# Exploring mutations in a minibinder for a DUF4157 protein

The target is a DUF4157 domain-containing protein from Verrucomicrobiaceae.

Target sequence: MIIPLGLALTLASGIAPVTSRWAQDQERRILAEGKPLEAQDLAFAAELEIESPEGIRVLEINPIPTPLPQPVLKLAESWGFPVFAPAGMTLGRGIYILHGHSRVMRHELVHVAQYQRLGGIGPFMKQYLMECLFHGYFAAPLEEEARVRSEE

Starting binder, the first template: NFSFTKEEKKSLEKVAKAMIKFLRDELGLDPKKIKELEKKRKEAFDNDDDEAIIELLAELFFLVVKLFNQ

The two are predicted to dock like this:
Amino acid sequence: MIIPLGLALTLASGIAPVTSRWAQDQERRILAEGKPLEAQDLAFAAELEIESPEGIRVLEINPIPTPLPQPVLKLAESWGFPVFAPAGMTLGRGIYILHGHSRVMRHELVHVAQYQRLGGIGPFMKQYLMECLFHGYFAAPLEEEARVRSEE
Amino acid sequence: NFSFTKEEKKSLEKVAKAMIKFLRDELGLDPKKIKELEKKRKEAFDNDDDEAIIELLAELFFLVVKLFNQ
Repeated sequence: MIIPLGLALTLASGIAPVTSRWAQDQERRILAEGKPLEAQDLAFAAELEIESPEGIRVLEINPIPTPLPQPVLKLAESWGFPVFAPAGMTLGRGIYILHGHSRVMRHELVHVAQYQRLGGIGPFMKQYLMECLFHGYFAAPLEEEARVRSEE
Repeated sequence: NFSFTKEEKKSLEKVAKAMIKFLRDELGLDPKKIKELEKKRKEAFDNDDDEAIIELLAELFFLVVKLFNQ
């Protein structure tokens, strides 16, 4: 059974603005502190039709920031939900990469293309939340696209 | 750390109320637990306690998912 559409829309409309503002703050940090893409990653960004890919920034960091406090993460884990320390995270045109995990760069660049296609952080977060609510955590189409296209 | 704006808190409280209503009316959660969740909601939002708000929303989300037997 999936969550009723009316409830899902209420959740998305209330939560997406908060996650969007958090993501904009993270993007601002990454754009200020990060480094430009390496040549091979620029080439892949061009294949993805990302506009002005020289403006993308990457910040290697440990750990990658999360808006969720540790007790909430432990609670989710105790209920059997996957709580992953991400190896990469894309927020608009900023990319966090966990130290030693540059192999996920292609996956994160697909997310940059998705942000562009959807029209920015706000529309992306609303779409992503709706996908997770209707399809479940692992089956969100935006994540499936990133997995598939990163292999191309 | 991240903090919510006043506008965001108004929206998040609407979310919390909708989830508690759903748990009560559609999923039939124990009335004692419903009373506990309503008390937590009132305290978290009345005190502008950002961490308590996040913890409540997470608890509400997981209760909804658990009762669906996902």

All structures and changes in binding described here come from computation, not measurement.

## 1. E8->L

The predicted consequence of E8->L for complex formation is a large loss. In the binder's first helix, E8 rests against target V18 and forms a salt bridge with target R21. Leucine cannot pair with that charge, which may be why the variant has no reliable placement on the target. The template keeps E8.

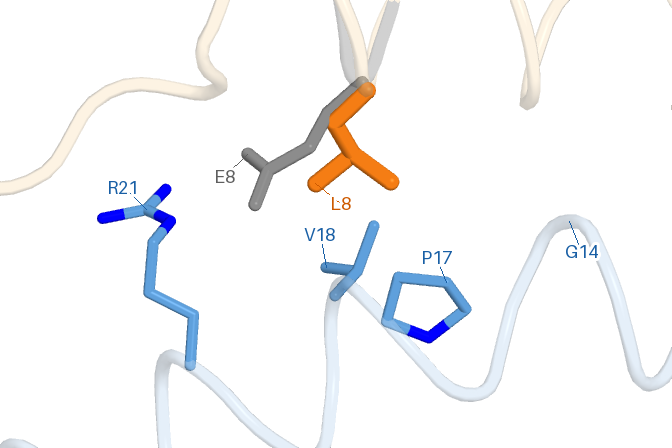
E8->L overlaid on the template's pose, with the old side chain gray, the new one orange, and target G14, P17, V18 and R21 blue. Dashes in these pictures mark polar contacts in a single prediction; the text goes by what most predictions agree on, which may be fewer bonds.

## 2. I54->M, L60->Q, F68->W

Here's the takeaway for I54->M, L60->Q and F68->W: predicted binding improves greatly. All sit in the binder's third helix. M54 keeps the contact with target P69 and also reaches V72, while W68 stays on target M1 and trades I3 for P4. Position 60 has no consistent target contact before or after. Better nonpolar packing is plausible, but no single mutation can take the credit. This variant becomes the template.

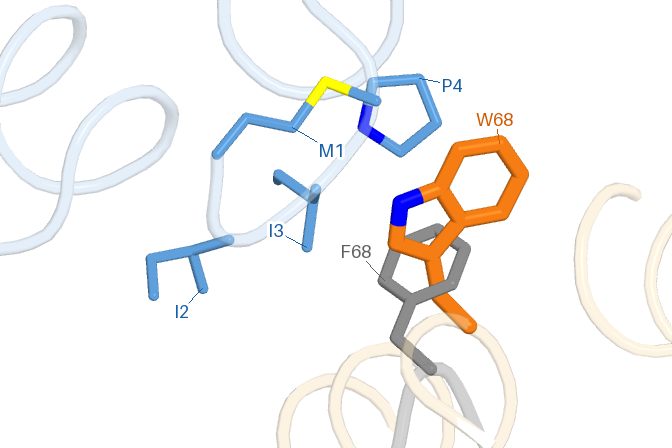
F68->W beside target M1, I2, I3 and P4.

## 3. F2->Y, L12->Q, L63->Y

Together, F2->Y, L12->Q and L63->Y appear highly detrimental to modelled binding. Y2, in the binder's opening loop, and Q12, in its first helix, keep their packing and add hydrogen bonds to the target. Y63 lies against target W79, as leucine does. However, the binder shifts, and its T5, E8 and S11 lose packing on target R21, V18 and G14, respectively. The added hydrogen bonds apparently fail to compensate, and the template stays.

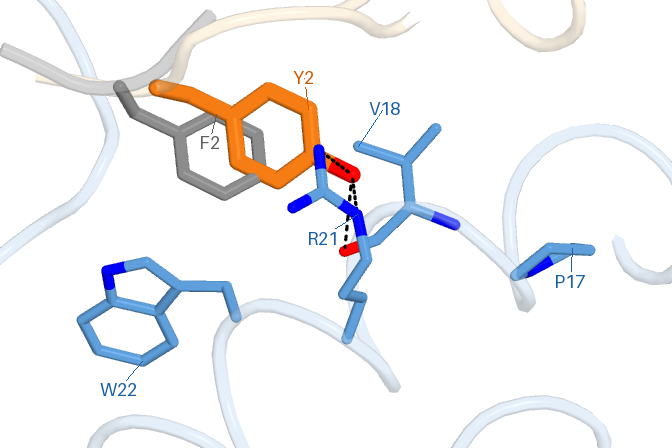
F2->Y beside target P17, V18, R21 and W22.

## 4. N69->Y

With N69->Y in place, predicted binding falls sharply. Near the binder's C-terminus, N69 hydrogen-bonds to the backbone of target I2. Tyrosine gives up that bond to lean on target M1, and binder F61 loses contact with target I3 and L133. The small amide seems to suit this stretch of backbone better than a bulky ring, and N69 remains.

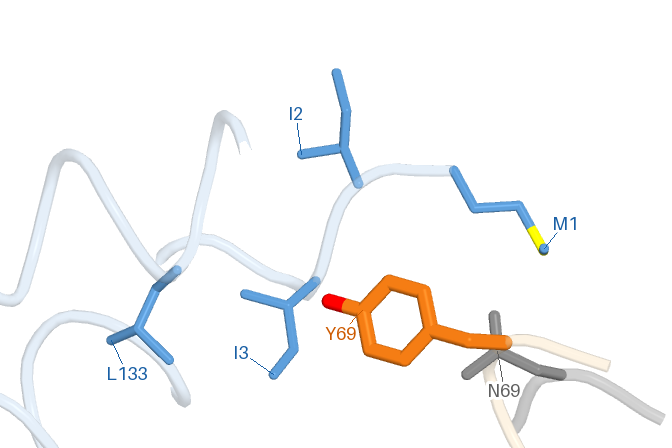
N69->Y beside target M1, I2, I3 and L133.

## 5. F61->I

For F61->I, the computed effect on complex formation is negligible. In the binder's third helix, F61 nestles against target I3 and L133, whereas the shorter isoleucine only grazes target I3 and L11. New contacts elsewhere, including binder V65 with target I3, may offset the loss. The template is unchanged.

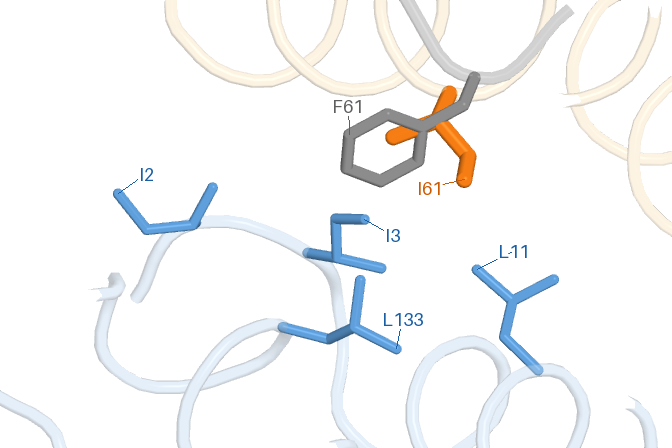
F61->I beside target I2, I3, L11 and L133.

## 6. E8->Y

The takeaway for E8->Y is that predicted binding deteriorates severely. The salt bridge to target R21 is removed again, and no dependable binding arrangement emerges. Neither leucine nor tyrosine stands in for glutamate, suggesting that its charge matters more than its packing against target V18. The mutation is dropped.

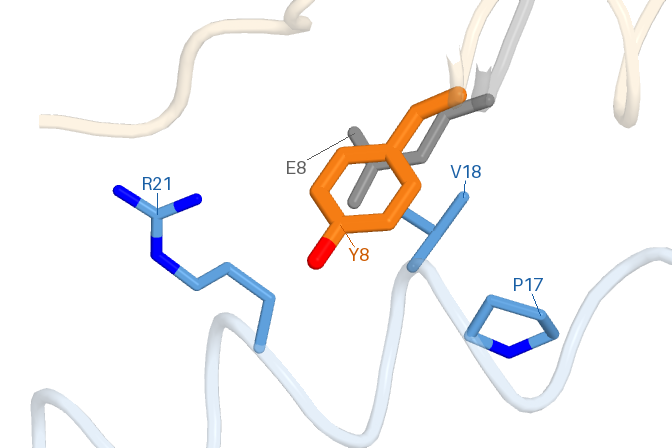
E8->Y beside target P17, V18 and R21.

## 7. F61->Y

F61->Y appears beneficial to predicted binding. Tyrosine preserves the ring's contacts with target I3 and L133. Elsewhere, binder S11 switches from packing against target G14 to hydrogen-bonding with its backbone. The new hydroxyl has no evident target partner, so the local contacts do not explain the gain. Y61 joins the template.

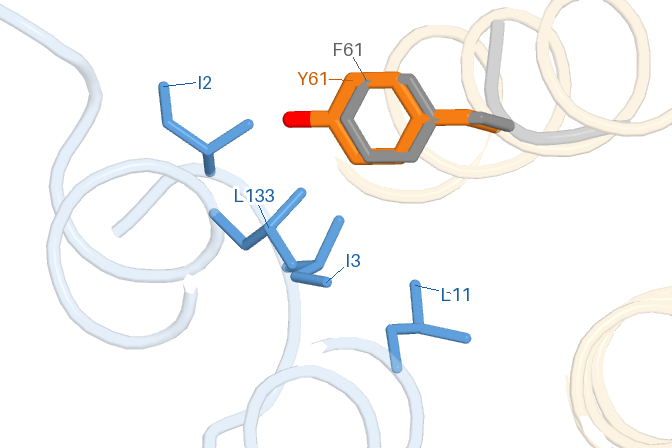
F61->Y beside target I2, I3, L11 and L133.

## 8. E8->R, F22->W, E55->N

With E8->R, F22->W and E55->N in place, modelled binding drops steeply. In the template, F22 meets target P4 and L7, and E55 meets target P71. The variant's placement is too uncertain to assign contacts. Arginine at position 8 would face the like charge of target R21, a likely problem, though the other mutations may contribute. None is kept.

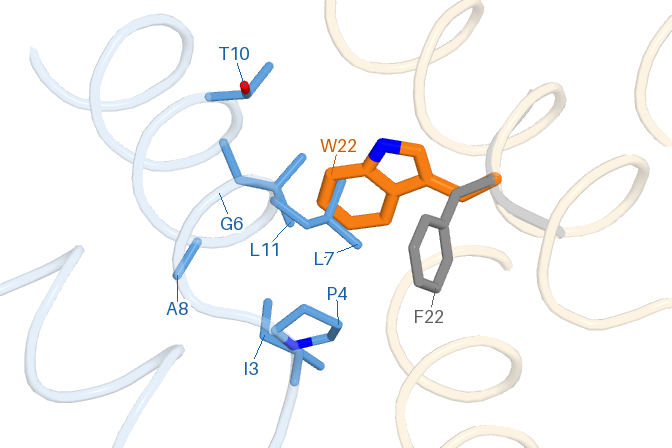
F22->W overlaid on the template's pose, near target residues including P4, L7, T10 and L11.

## 9. W68->F

The predicted consequence of W68->F is essentially no difference in complex formation. In the current template W68 rests on target P4. Phenylalanine also reaches target M1, I2 and I3, while binder V64 loses target I3. Either ring seems adequate against this nonpolar end of the target. The template retains W68.

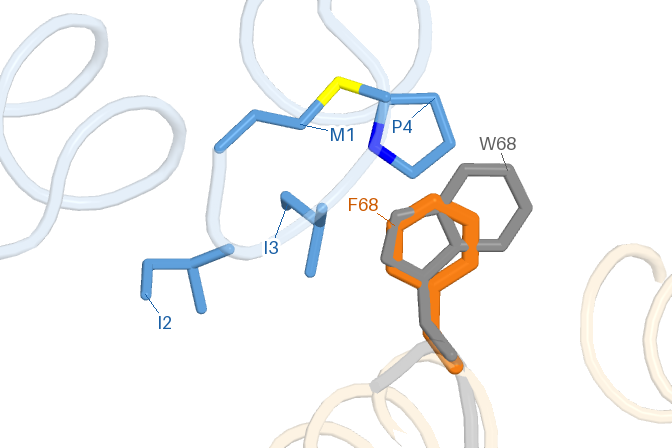
W68->F beside target M1, I2, I3 and P4.

## 10. S11->H, E51->L, E59->W

Here's the takeaway for S11->H, E51->L and E59->W: computed binding deteriorates greatly. In the template, S11 bonds to the backbone of target G14, E51 touches target P71, and E59 skims target L75 and W79. The variant cannot be positioned with confidence. Crowding by histidine or tryptophan is possible, but the cause is unresolved. The template stands.

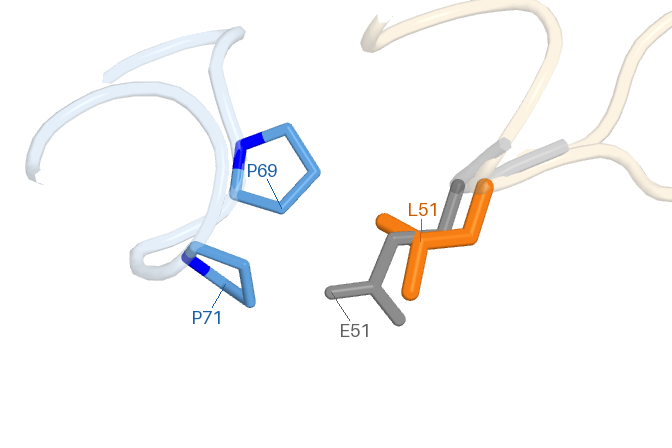
E51->L beside target P69 and P71.

## 11. F62->M, W68->F

The pair F62->M and W68->F appears inconsequential for predicted binding. In the binder's third helix, M62 covers target A76, W79 and F81 as phenylalanine does, and F68 again spans target M1 through P4. Since W68->F alone changes little, a flexible hydrophobic chain seems able to replace the ring at 62. Neither mutation is carried forward.

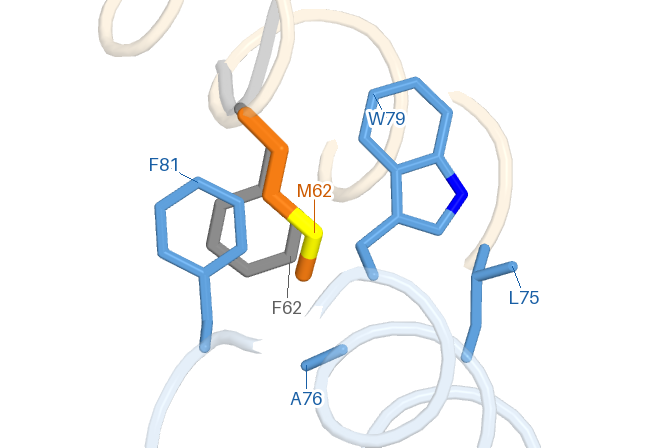
F62->M beside target L75, A76, W79 and F81.

## 12. F2->R

With F2->R in place, predicted binding stays about level. Binder F2 lies against target V18, R21 and W22. Arginine exchanges that packing for a salt bridge with target D25, but also approaches the positive charges of target R21 and R28. These effects may roughly cancel. F2 stays.

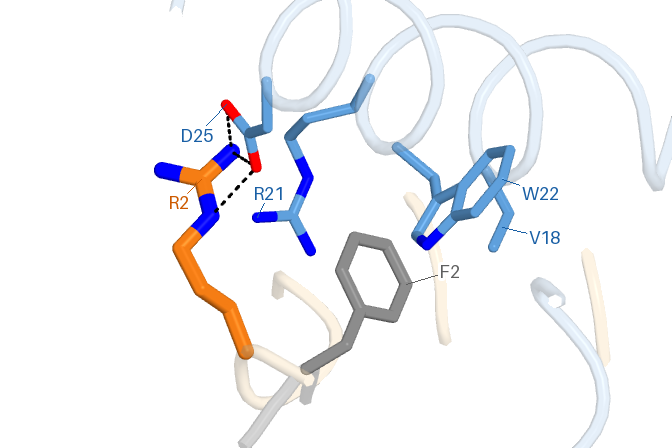
F2->R beside target V18, R21, W22 and D25.

## 13. F4->L

For F4->L, the modelled result is a large loss in complex formation. Both side chains touch target V18 from the binder's opening loop. Elsewhere, despite some new contacts, binder S11 loses its hydrogen bond to target G14, and binder Y61 and V64 lose target I3. The ring may help seat the binder as a whole. The template keeps F4.

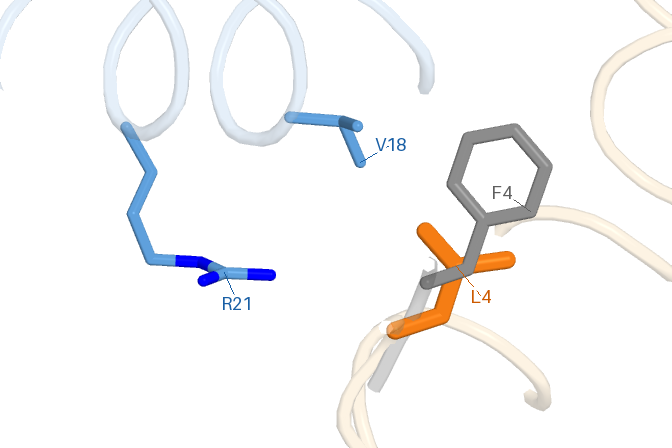
F4->L beside target V18 and R21.

## 14. A18->N, E59->M

The takeaway for A18->N with E59->M is that predicted binding deteriorates. In the first helix, N18 presses against target T10, which alanine only brushes. M59 keeps glutamate's faint contact with target L75 but not W79. Partly burying a polar amide could be costly, though the mutations' effects cannot be separated. Both are discarded.

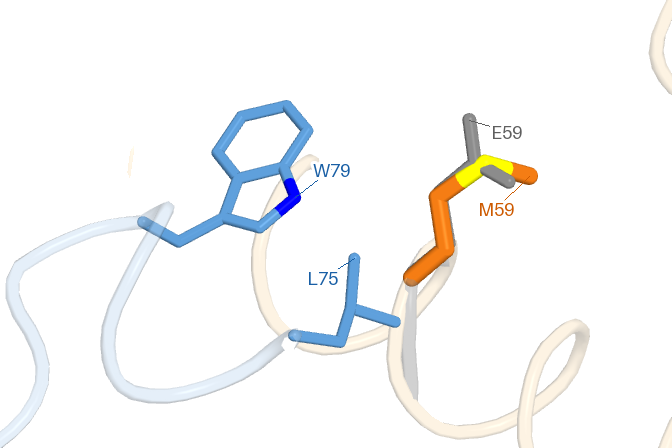
E59->M beside target L75 and W79.

## 15. E55->I, W68->Y

E55->I and W68->Y together appear beneficial to computed binding. I55 meets target P71 as glutamate does, offering a nonpolar surface that may better suit the proline ring. Y68 keeps tryptophan's contact with target P4 and adds I2 and I3, while binder F62 regains target L75. Either mutation or both could be responsible, and both enter the template.

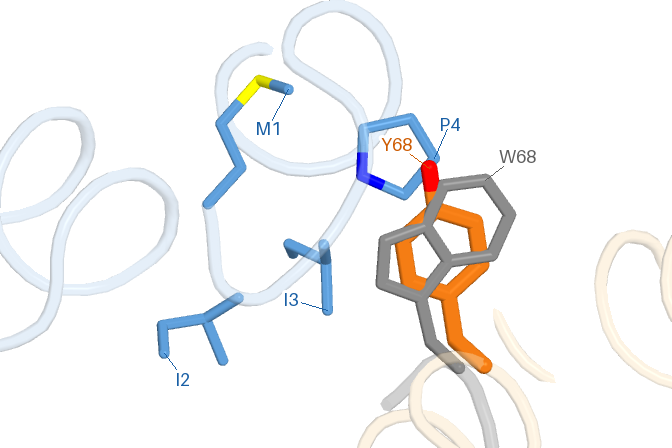
W68->Y beside target M1, I2, I3 and P4.

## 16. E8->L, L63->F, Y68->F

With E8->L, L63->F and Y68->F in place, predicted binding falls heavily. The template sets E8 against target R21, L63 against target W79, and Y68 against target I2, I3 and P4. The variant yields no trustworthy complex. Because E8->L alone behaves similarly in trial 1, the missing salt bridge is the likeliest cause. The template is unchanged.

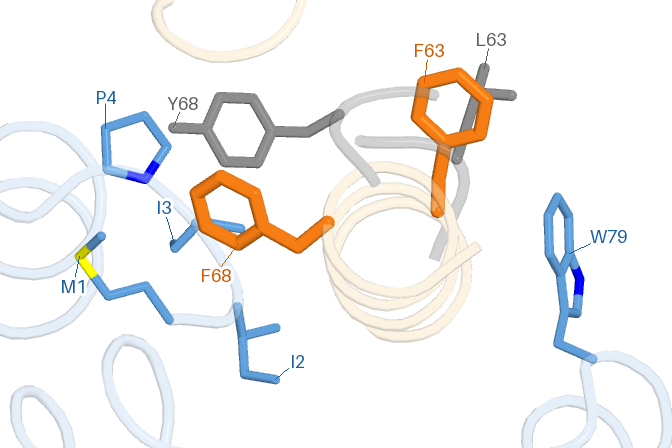
Y68->F and L63->F overlaid on the template's pose, with target M1, I2, I3, P4 and W79.

## The resulting design

The best design comes from trial 15, and its predicted binding is far better than that of the start. It carries I54->M, E55->I, L60->Q, F61->Y and F68->Y.

Final sequence: NFSFTKEEKKSLEKVAKAMIKFLRDELGLDPKKIKELEKKRKEAFDNDDDEAIMILLAEQYFLVVKLYNQ

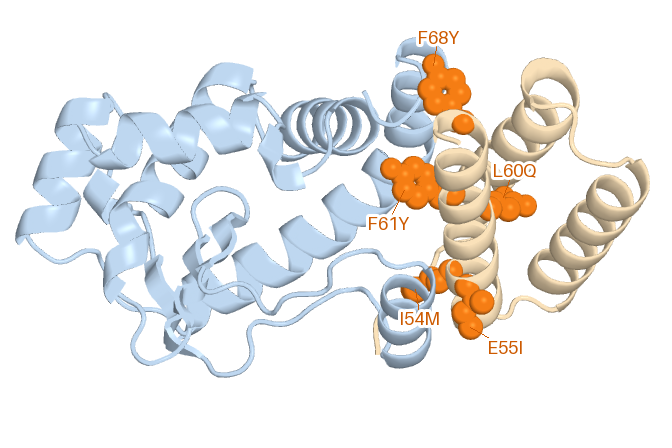
The final complex, with the target pale blue, the binder pale orange, and side chains that differ from the start as orange spheres.

## What this target wants from a binder

The predictions favor a largely hydrophobic interface with a few well-placed polar groups. Foremost is binder E8, paired with target R21. Binder N69 and S11 hydrogen-bond to the target backbone at I2 and G14, although only N69 is tested alone. Binder F4, L12, V15, M19 and F22 line the target helix bearing L7, L11, I15 and V18, with phenylalanine strongly preferred to leucine at position 4.

Along the binder's third helix, the favored design puts nonpolar M54 and I55 against target P69 and P71, though neither is tested in isolation. Tyrosine is the preferred residue tried at 61, facing target I3 and L133. Position 62 accepts phenylalanine or methionine against target W79 and F81, and position 68 accommodates different aromatic rings near target P4. Position 2 tolerates arginine as well as phenylalanine.

The predictions argue against removing the binder's negative charge at 8, trading its ring for leucine at 4, or putting bulky tyrosine at 69. They also caution against judging a mutation by its new contacts alone, since contacts elsewhere on the interface can be lost at the same time.